The target is a WhiB family transcriptional regulator from Corynebacterium. Its binding site spans helices and loops, mixing hydrophobic side chains with charged ones, most of them acidic.

Target sequence: MSAVMLTEVWQDRAKCLGRPVNDYDLAIGGWKDKRGRAAQLCQGCPVIAECAQDVLEMGVFGLVRAGIWFEGRAPIKQSKHPKTIRLRQLAEGADRG

The starting design is a helical minibinder of 63 residues: SKEERRYMRIAKEAAKGHSAKMVDIAFRLIVENKVKSEEEFKELLRKHSSSKLRRLRLHVLNN

Here is the predicted structure of the unmutated complex.
């Protein structure tokens, strides 16, 4: 059990806060355009960059995070995977180098 | 996997009402400890009062 379990305050500003969690599990509901639905769910979230960085650091299973649907585990070790590239692009909005 | 989806189902119920991240925190702990039910998860959190898990514990036990 690592420091990752100490959640940052940014979660309190997330658009998904308090919403039905099954809305973020796109394995249910029969969505034809899961990519579009995932983007819609997180559209306008004020902490999407923080969320993306968190996925890169900690992973995800079976939920929409940062506007991206992850059917299984996020492919964060695959640096060329389109979802990993998009996560990095989103996270760069919160971190200037 | 089918087992991972069972664990995710427990995590979704136990940690509902917060962010999607809170569900992922719960999922990791459930998988690590092979928790089989929401009640077993609550008992785990009561017994292991780590300061690193305080927000998760408070949320799940007050849910």
């Amino acid at each position: 059990m690592s420091a990752v379990m100490l959640t940052e305050v940014w979660q309190d500003r997330a658009k998904c806060l308090g919403r039905p969690v099954n809305d973020y599990d796109l394995a249910i509901g029969g969505w034809k355009d899961k990519r579009g639905r995932a983007a819609q769910l997180c559209q306008g979230c004020p902490v999407i960059a923080e969320c993306a960085q968190d996925v890169l650091e900690m992973g995800v299973f079976g939920l929409v995070r940062a506007g991206i649907w992850f059917e299984g585990r996020a492919p964060i070790k695959q640096s060329k995977h389109p979802k990993t590239i998009r996560l990095r692009q989103l996270a760069e909005g919160a971190d200037r180098g | 996997s089918k087992e991972e989806r069972r664990y995710m189902r427990i995590a979704k119920e136990a940690a509902k009402g917060h962010s999607a991240k809170m569900v992922d925190i719960a999922f990791r702990l459930i998988v690590e400890n092979k928790v089989k039910s929401e009640e077993e998860f609550k008992e785990l959190l009561r017994k292991h009062s780590s300061s690193k898990l305080r927000r998760l514990r408070l949320h799940v036990l007050n849910n």

All structures here are computed rather than measured, so every effect on binding should be read as a prediction. Mutations always refer to the binder.

Round 1 applies Ala15Val/Lys21Ile/Phe27Tyr to the starting design and is predicted to be strongly helpful. On binder helix 2, Lys21 forms a salt bridge with target Asp54 but also lies against the target's Trp10 and positively charged Arg65. Ile21 gives up the bridge and nestles among target Trp10, Cys16, Cys51 and Arg65, a patch that plausibly prefers a nonpolar side chain. Tyr27 keeps the old ring's contact with target Phe61 and adds Gly62, while position 15, on helix 1, has no steady contact before or after. The binder also shifts, and no single mutation can take the credit. All three carry forward as the running best.

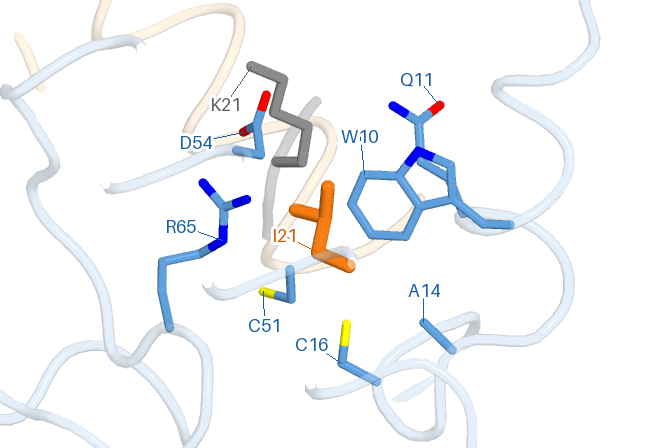
Lys21Ile, with the old side chain in gray, the new one in orange, and target residues including Trp10, Cys16, Asp54 and Arg65 in blue. Only one of the repeated predictions is pictured each time, with dashes for its possible hydrogen bonds; the text goes by what most predictions agree on, which may be fewer bonds.

In round 2, His18Gln is predicted to be harmful. His18, in the binder loop before helix 2, rests on target Leu17 and shares a backbone hydrogen bond with target Gly18. Glutamine loses both and only grazes target Arg19, Pro20 and Val21. The histidine ring may hold the loop where the backbones can pair, and it stays in the design.

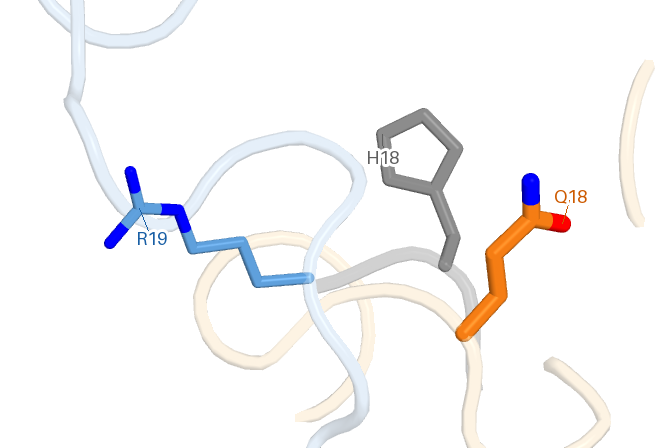
His18Gln beside target Arg19, with the old binder laid onto the new pose.

Round 3 tries Lys12Val/Arg28Lys/Glu32Asp, which is predicted to be very harmful. The variant has no reliable placement on the target, so only the old contacts offer clues. Lys12, on binder helix 1, hydrogen-bonds to target Asn22 and pairs with the charge of target Asp25, neither of which a valine side chain can do. On helix 2, Arg28 lies against target Met58 and Val60, and Glu32 merely brushes that methionine. Losing the lysine's polar contacts is a possible cause, though it is not tested alone. The set is dropped.

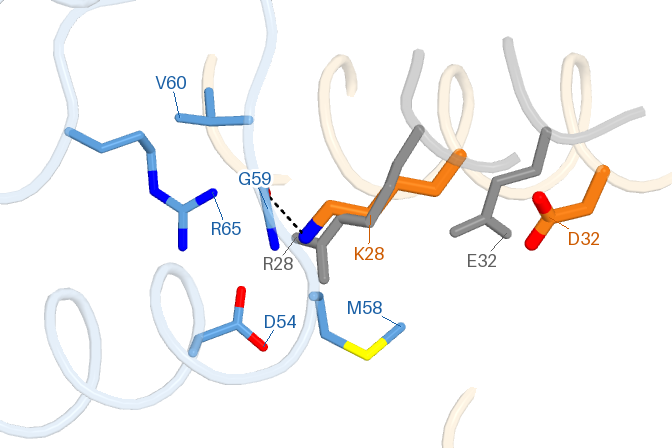
Arg28Lys/Glu32Asp near target Asp54, Met58 and Val60.

Asp24Arg, in round 4, is predicted to be severely harmful. From binder helix 2, Asp24 touches target Phe61 and Leu63, hydrogen-bonds to the backbone of target Gly62 and Leu63, and forms a salt bridge with target Arg65. With arginine, no convincing complex emerges. A short carboxylate suits backbone amides and a neighboring positive charge, whereas a long cation probably forfeits those bonds and repels the target arginine. Asp24 is retained.

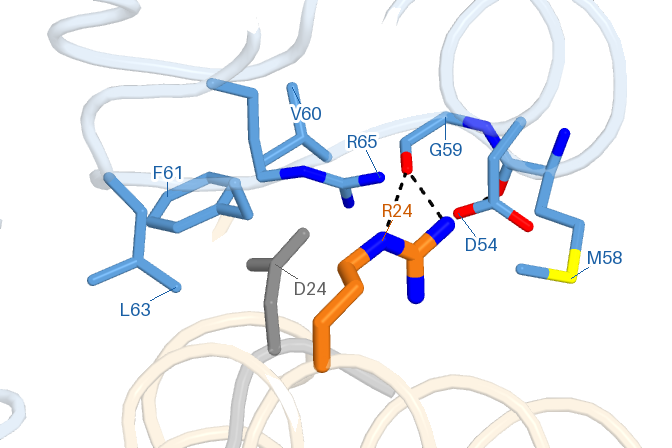
Asp24Arg among target Val60, Phe61, Leu63 and Arg65.

Round 5 introduces Lys12Tyr/Ile21Tyr/Val23Tyr, and the combination is predicted to be very harmful. In the running best, Lys12 bonds to target Asn22 and Asp25, Ile21 fills the patch by target Trp10, and Val23, also on helix 2, sits against target Val21 and Leu63. The variant cannot be positioned with confidence. Tyrosines may be too bulky for the helix 2 sites, and the charge at position 12 is gone, but these effects cannot be separated. None of the mutations is kept.

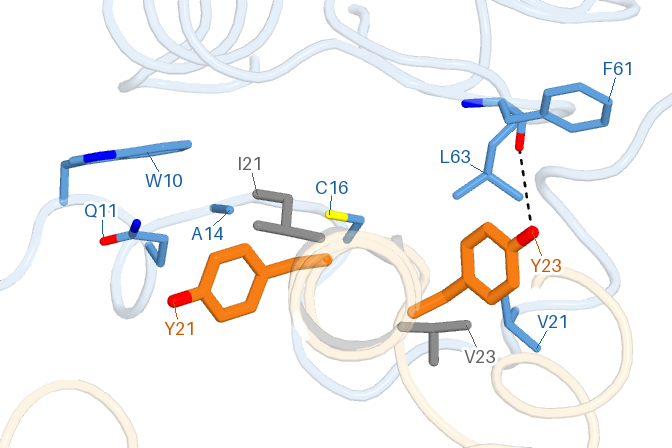
Ile21Tyr/Val23Tyr with target Trp10, Cys16, Val21 and Leu63.

For round 6 the mutation is Ser19Lys, predicted to be strongly harmful. The small serine in the binder loop tucks against target Cys16 and Leu17. Lysine instead meets target Gly18 and makes a backbone hydrogen bond with target Arg19. The binder shifts: helix 1 gains contact with target Phe61, but binder Arg5 loses its salt bridge to target Asp25, and His18 leaves target Leu17. The longer side chain seems unable to take the serine's seat, and the running best stands.

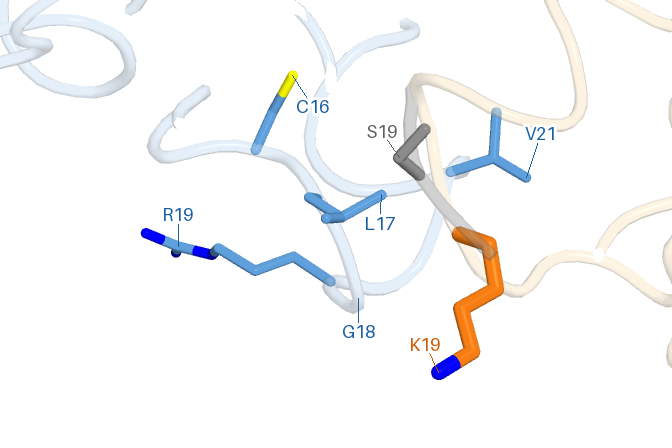
Ser19Lys alongside target Cys16, Leu17, Gly18 and Arg19.

Round 7 makes Ile25Arg, which is predicted to be helpful. Ile25, on binder helix 2, hardly reaches target Gln11, whereas arginine forms a salt bridge with target Asp54, the former partner of binder Lys21. Elsewhere, binder Ile21, Val31 and Arg55 gain packing against target Gln11, Val60 and Glu8, respectively. A likely reading is that position 25 can serve the acid while position 21 remains nonpolar. This design becomes the running best.

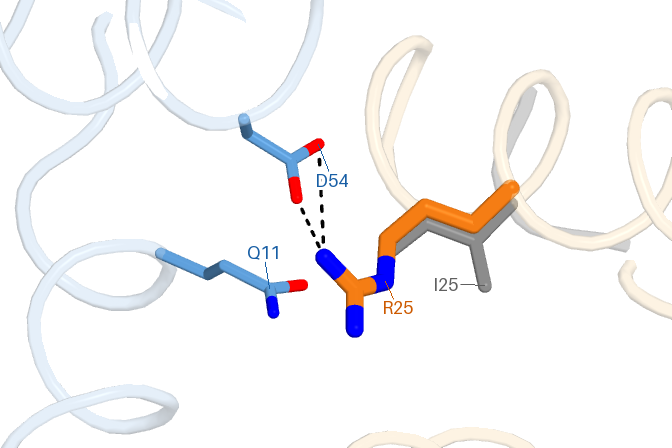
Ile25Arg with target Gln11 and Asp54.

Ala20Ile/Lys52Asp/Arg55Phe follows in round 8 and is predicted to be very harmful. Ala20, on binder helix 2, fits against target Cys16 and Tyr24, and isoleucine extends to target Val21 and Leu63 as well. The binder moves, however, and His18 loses its backbone bond to target Gly18. On helix 4, the salt bridges from Lys52 to target Glu57 and from Arg55 to target Asp12 disappear. Crowding, lost charge pairing or both could be responsible, and the variant is set aside.

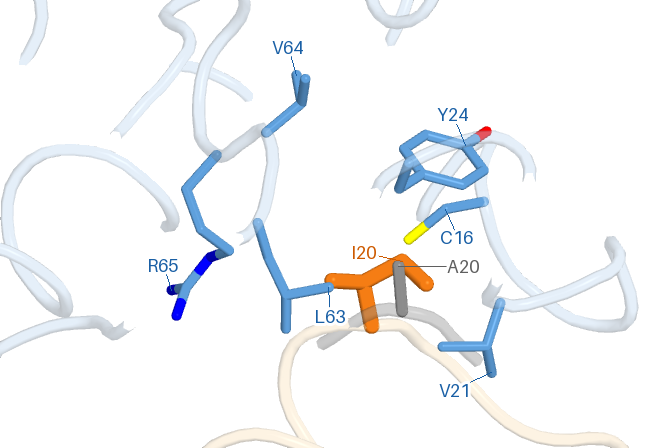
Ala20Ile among target Cys16, Val21, Tyr24 and Leu63.

In round 9, Glu4Ile/Ala20Arg/Leu53Ile is predicted to be severely harmful. No dependable binding arrangement is found. Beforehand, Glu4 on helix 1 only skims target Glu71 and Gly72, and Leu53 on helix 4 only skims target Glu8. Suspicion therefore falls on position 20, where a long charged chain replaces a methyl group lodged against target Cys16 and Tyr24, although the round does not isolate it. The running best is unchanged.

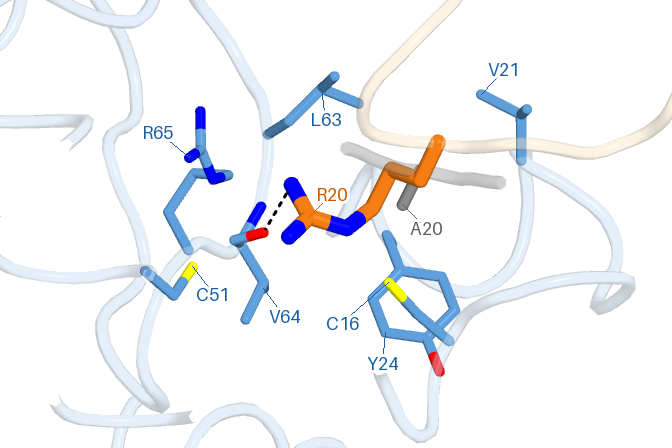
Ala20Arg near target Cys16, Tyr24, Leu63 and Arg65.

Round 10 tests Ile21Glu alone, and it is predicted to be strongly harmful. Glutamate still touches target Trp10, Gln11 and Arg65, but loses the isoleucine's contacts with target Cys16 and Cys51 and brings a negative charge close to target Asp54. Binder Asp24 also loses its hydrogen bond to the backbone of target Leu63. Repulsion and poorer nonpolar packing probably both contribute, and Ile21 stays.

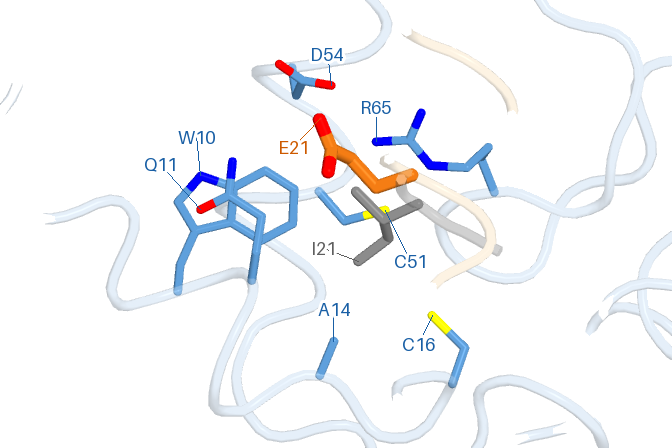
Ile21Glu with target Trp10, Cys16, Cys51, Asp54 and Arg65.

The mutations of round 11, Arg5Tyr/Ile21Gln/Asp24Val, are predicted to be very harmful. On binder helix 1, position 5 trades its salt bridge with target Asp25 for packing against target Phe61. Gln21 no longer reaches target Cys51 or Arg65. Val24 touches target Val60 and Arg65 but lacks the aspartate's hydrogen bonds and salt bridge. The binder settles differently, and new bridges from Glu4 to target Arg73 and from Arg28 to target Asp54 apparently fail to compensate. Nothing carries forward.

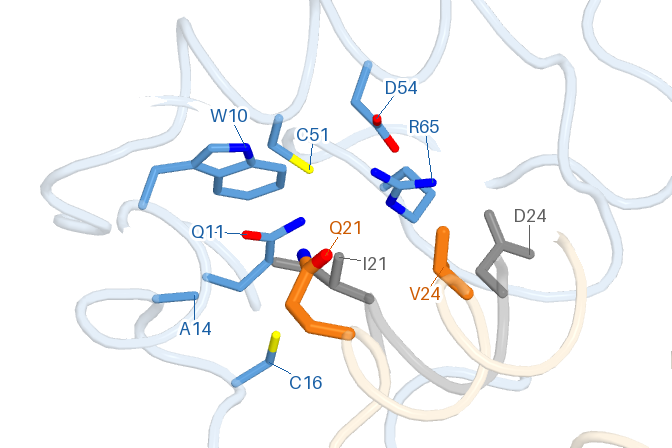
Ile21Gln/Asp24Val beside target Trp10, Gln11, Cys16 and Arg65.

Round 12, Ile21Pro, is predicted to be highly harmful. Like glutamate, proline keeps target Trp10, Gln11 and Arg65 while losing Cys16 and Cys51. Binder Ser19 also parts from target Cys16, and Asp24 from target Leu63. Since no charge is introduced, this suggests that reaching the cysteines matters in itself, though proline may also distort the helix backbone. The isoleucine remains.

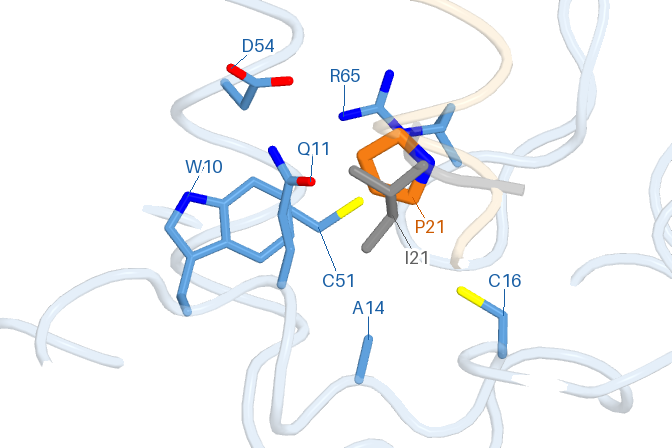
Ile21Pro among target Trp10, Gln11, Cys16 and Cys51.

Round 13 combines Val23Ile/Arg25Glu/Arg55Met and is predicted to be very harmful. The binder's placement becomes too uncertain to read new contacts. Glu25 would put an acid where arginine pairs with target Asp54, Met55 cannot form the salt bridge to target Asp12, and Ile23 adds bulk where valine meets target Val21 and Leu63. The charge changes are plausible causes, but none is tested separately, and the set is discarded.

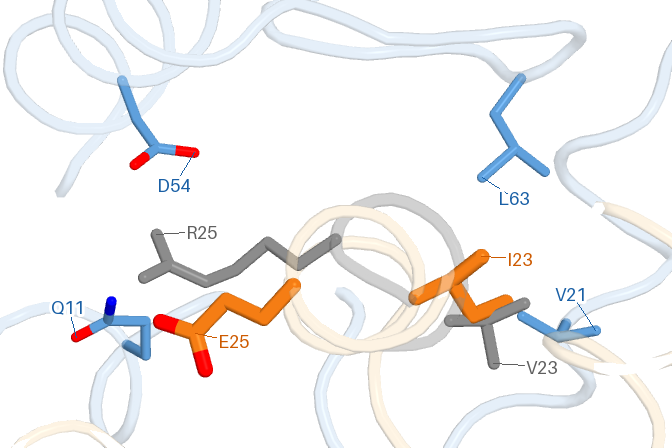
Val23Ile/Arg25Glu with target Gln11, Val21, Asp54 and Leu63.

In round 14, Arg28Lys is predicted to be harmless, leaving the design about level with the running best. Either side chain lies along target Met58 and Val60, presumably through the nonpolar stem they share. This suggests that the loss in round 3 owes more to the other mutations made there. With no clear gain, Arg28 stays.

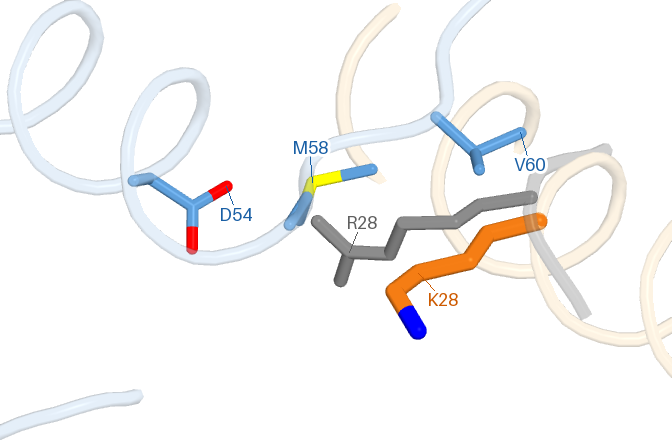
Arg28Lys next to target Asp54, Met58 and Val60.

Arg55Thr, the mutation in round 15, is predicted to be strongly harmful. From binder helix 4, Arg55 packs against target Glu8, makes a backbone hydrogen bond with it, and forms a salt bridge with target Asp12. Threonine manages a hydrogen bond to the same glutamate but loses the packing and the bridge. The site appears to need both length and positive charge, which also fits the phenylalanine and methionine variants. Arginine is kept.

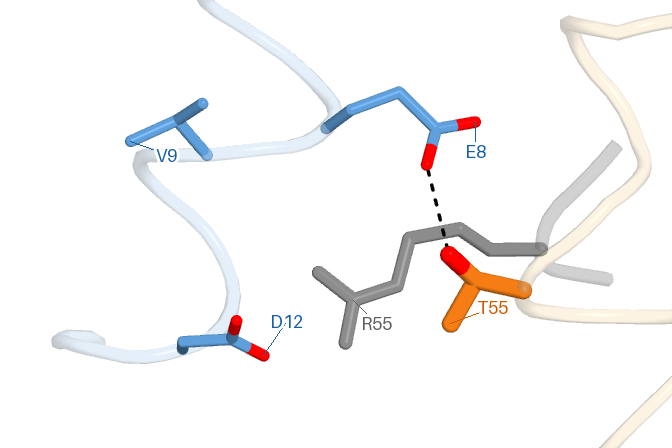
Arg55Thr near target Glu8, Val9 and Asp12.

Round 16 brings Glu4Ala/Ala20Lys/Arg55His, predicted to be very harmful. Position 4, previously marginal, now contacts target Phe61. Lys20 keeps the alanine's partners and adds target Val21 and Arg65, but places its positive charge beside that arginine. His55 rests on target Glu8 without the bridge to Asp12, and binder Met8 loses target Gly62 and Leu63. Repulsion at position 20 and the missing bridge at position 55 may share the blame. The variant is not adopted.

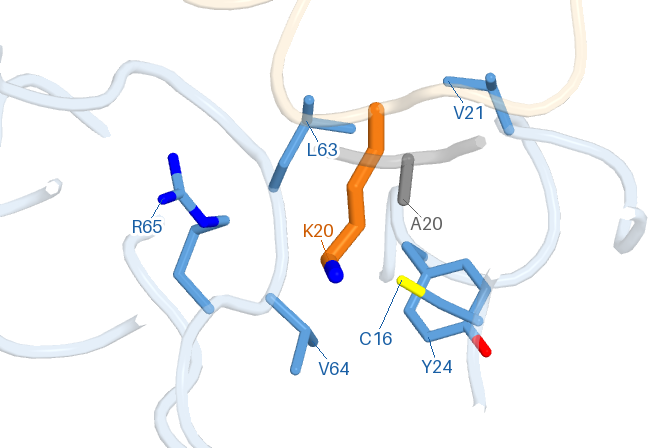
Ala20Lys among target Cys16, Val21, Tyr24 and Arg65.

The best design overall comes from round 7. It carries Ala15Val/Lys21Ile/Ile25Arg/Phe27Tyr and is predicted to be a far better binder than the start.

Final sequence: SKEERRYMRIAKEAVKGHSAIMVDRAYRLIVENKVKSEEEFKELLRKHSSSKLRRLRLHVLNN

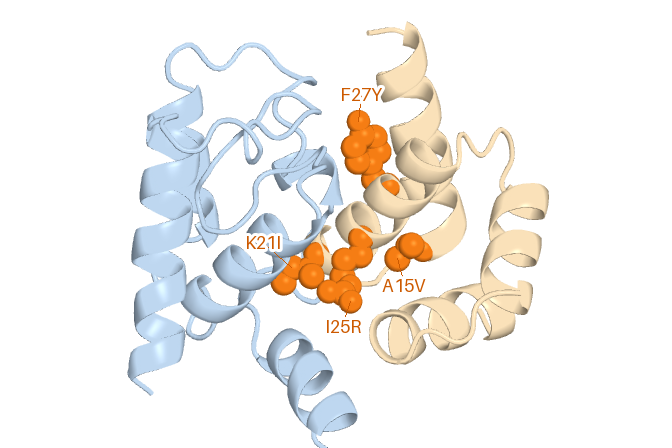
The whole final complex, with the target in pale blue, the binder in pale orange, and side chains that differ from the start as orange spheres.

The predictions favor a binder whose helix 2 carries the center of the interface. Position 21 is best served by a branched nonpolar side chain, isoleucine, that reaches target Trp10, Cys16 and Cys51. Position 24 favors aspartate, for target Arg65 and the backbone of Gly62 and Leu63, and position 25 favors arginine opposite target Asp54. Compact Ala20 and Val23 and aromatic Tyr27 complete this face, although they are only ever changed alongside other mutations. Position 28 accepts arginine or lysine.

Around that center, the models favor His18 and a small Ser19 in the binder loop, and Arg55 facing target Glu8 and Asp12. Binder Arg5, Lys12 and Lys52 also pair with target acids, with less direct evidence of their worth. The changes to avoid, on these predictions, are charge or proline at position 21, a positive charge at 24, long side chains at 19 and probably 20, and the removal of positive charges that meet the target's acids around the edge of the site.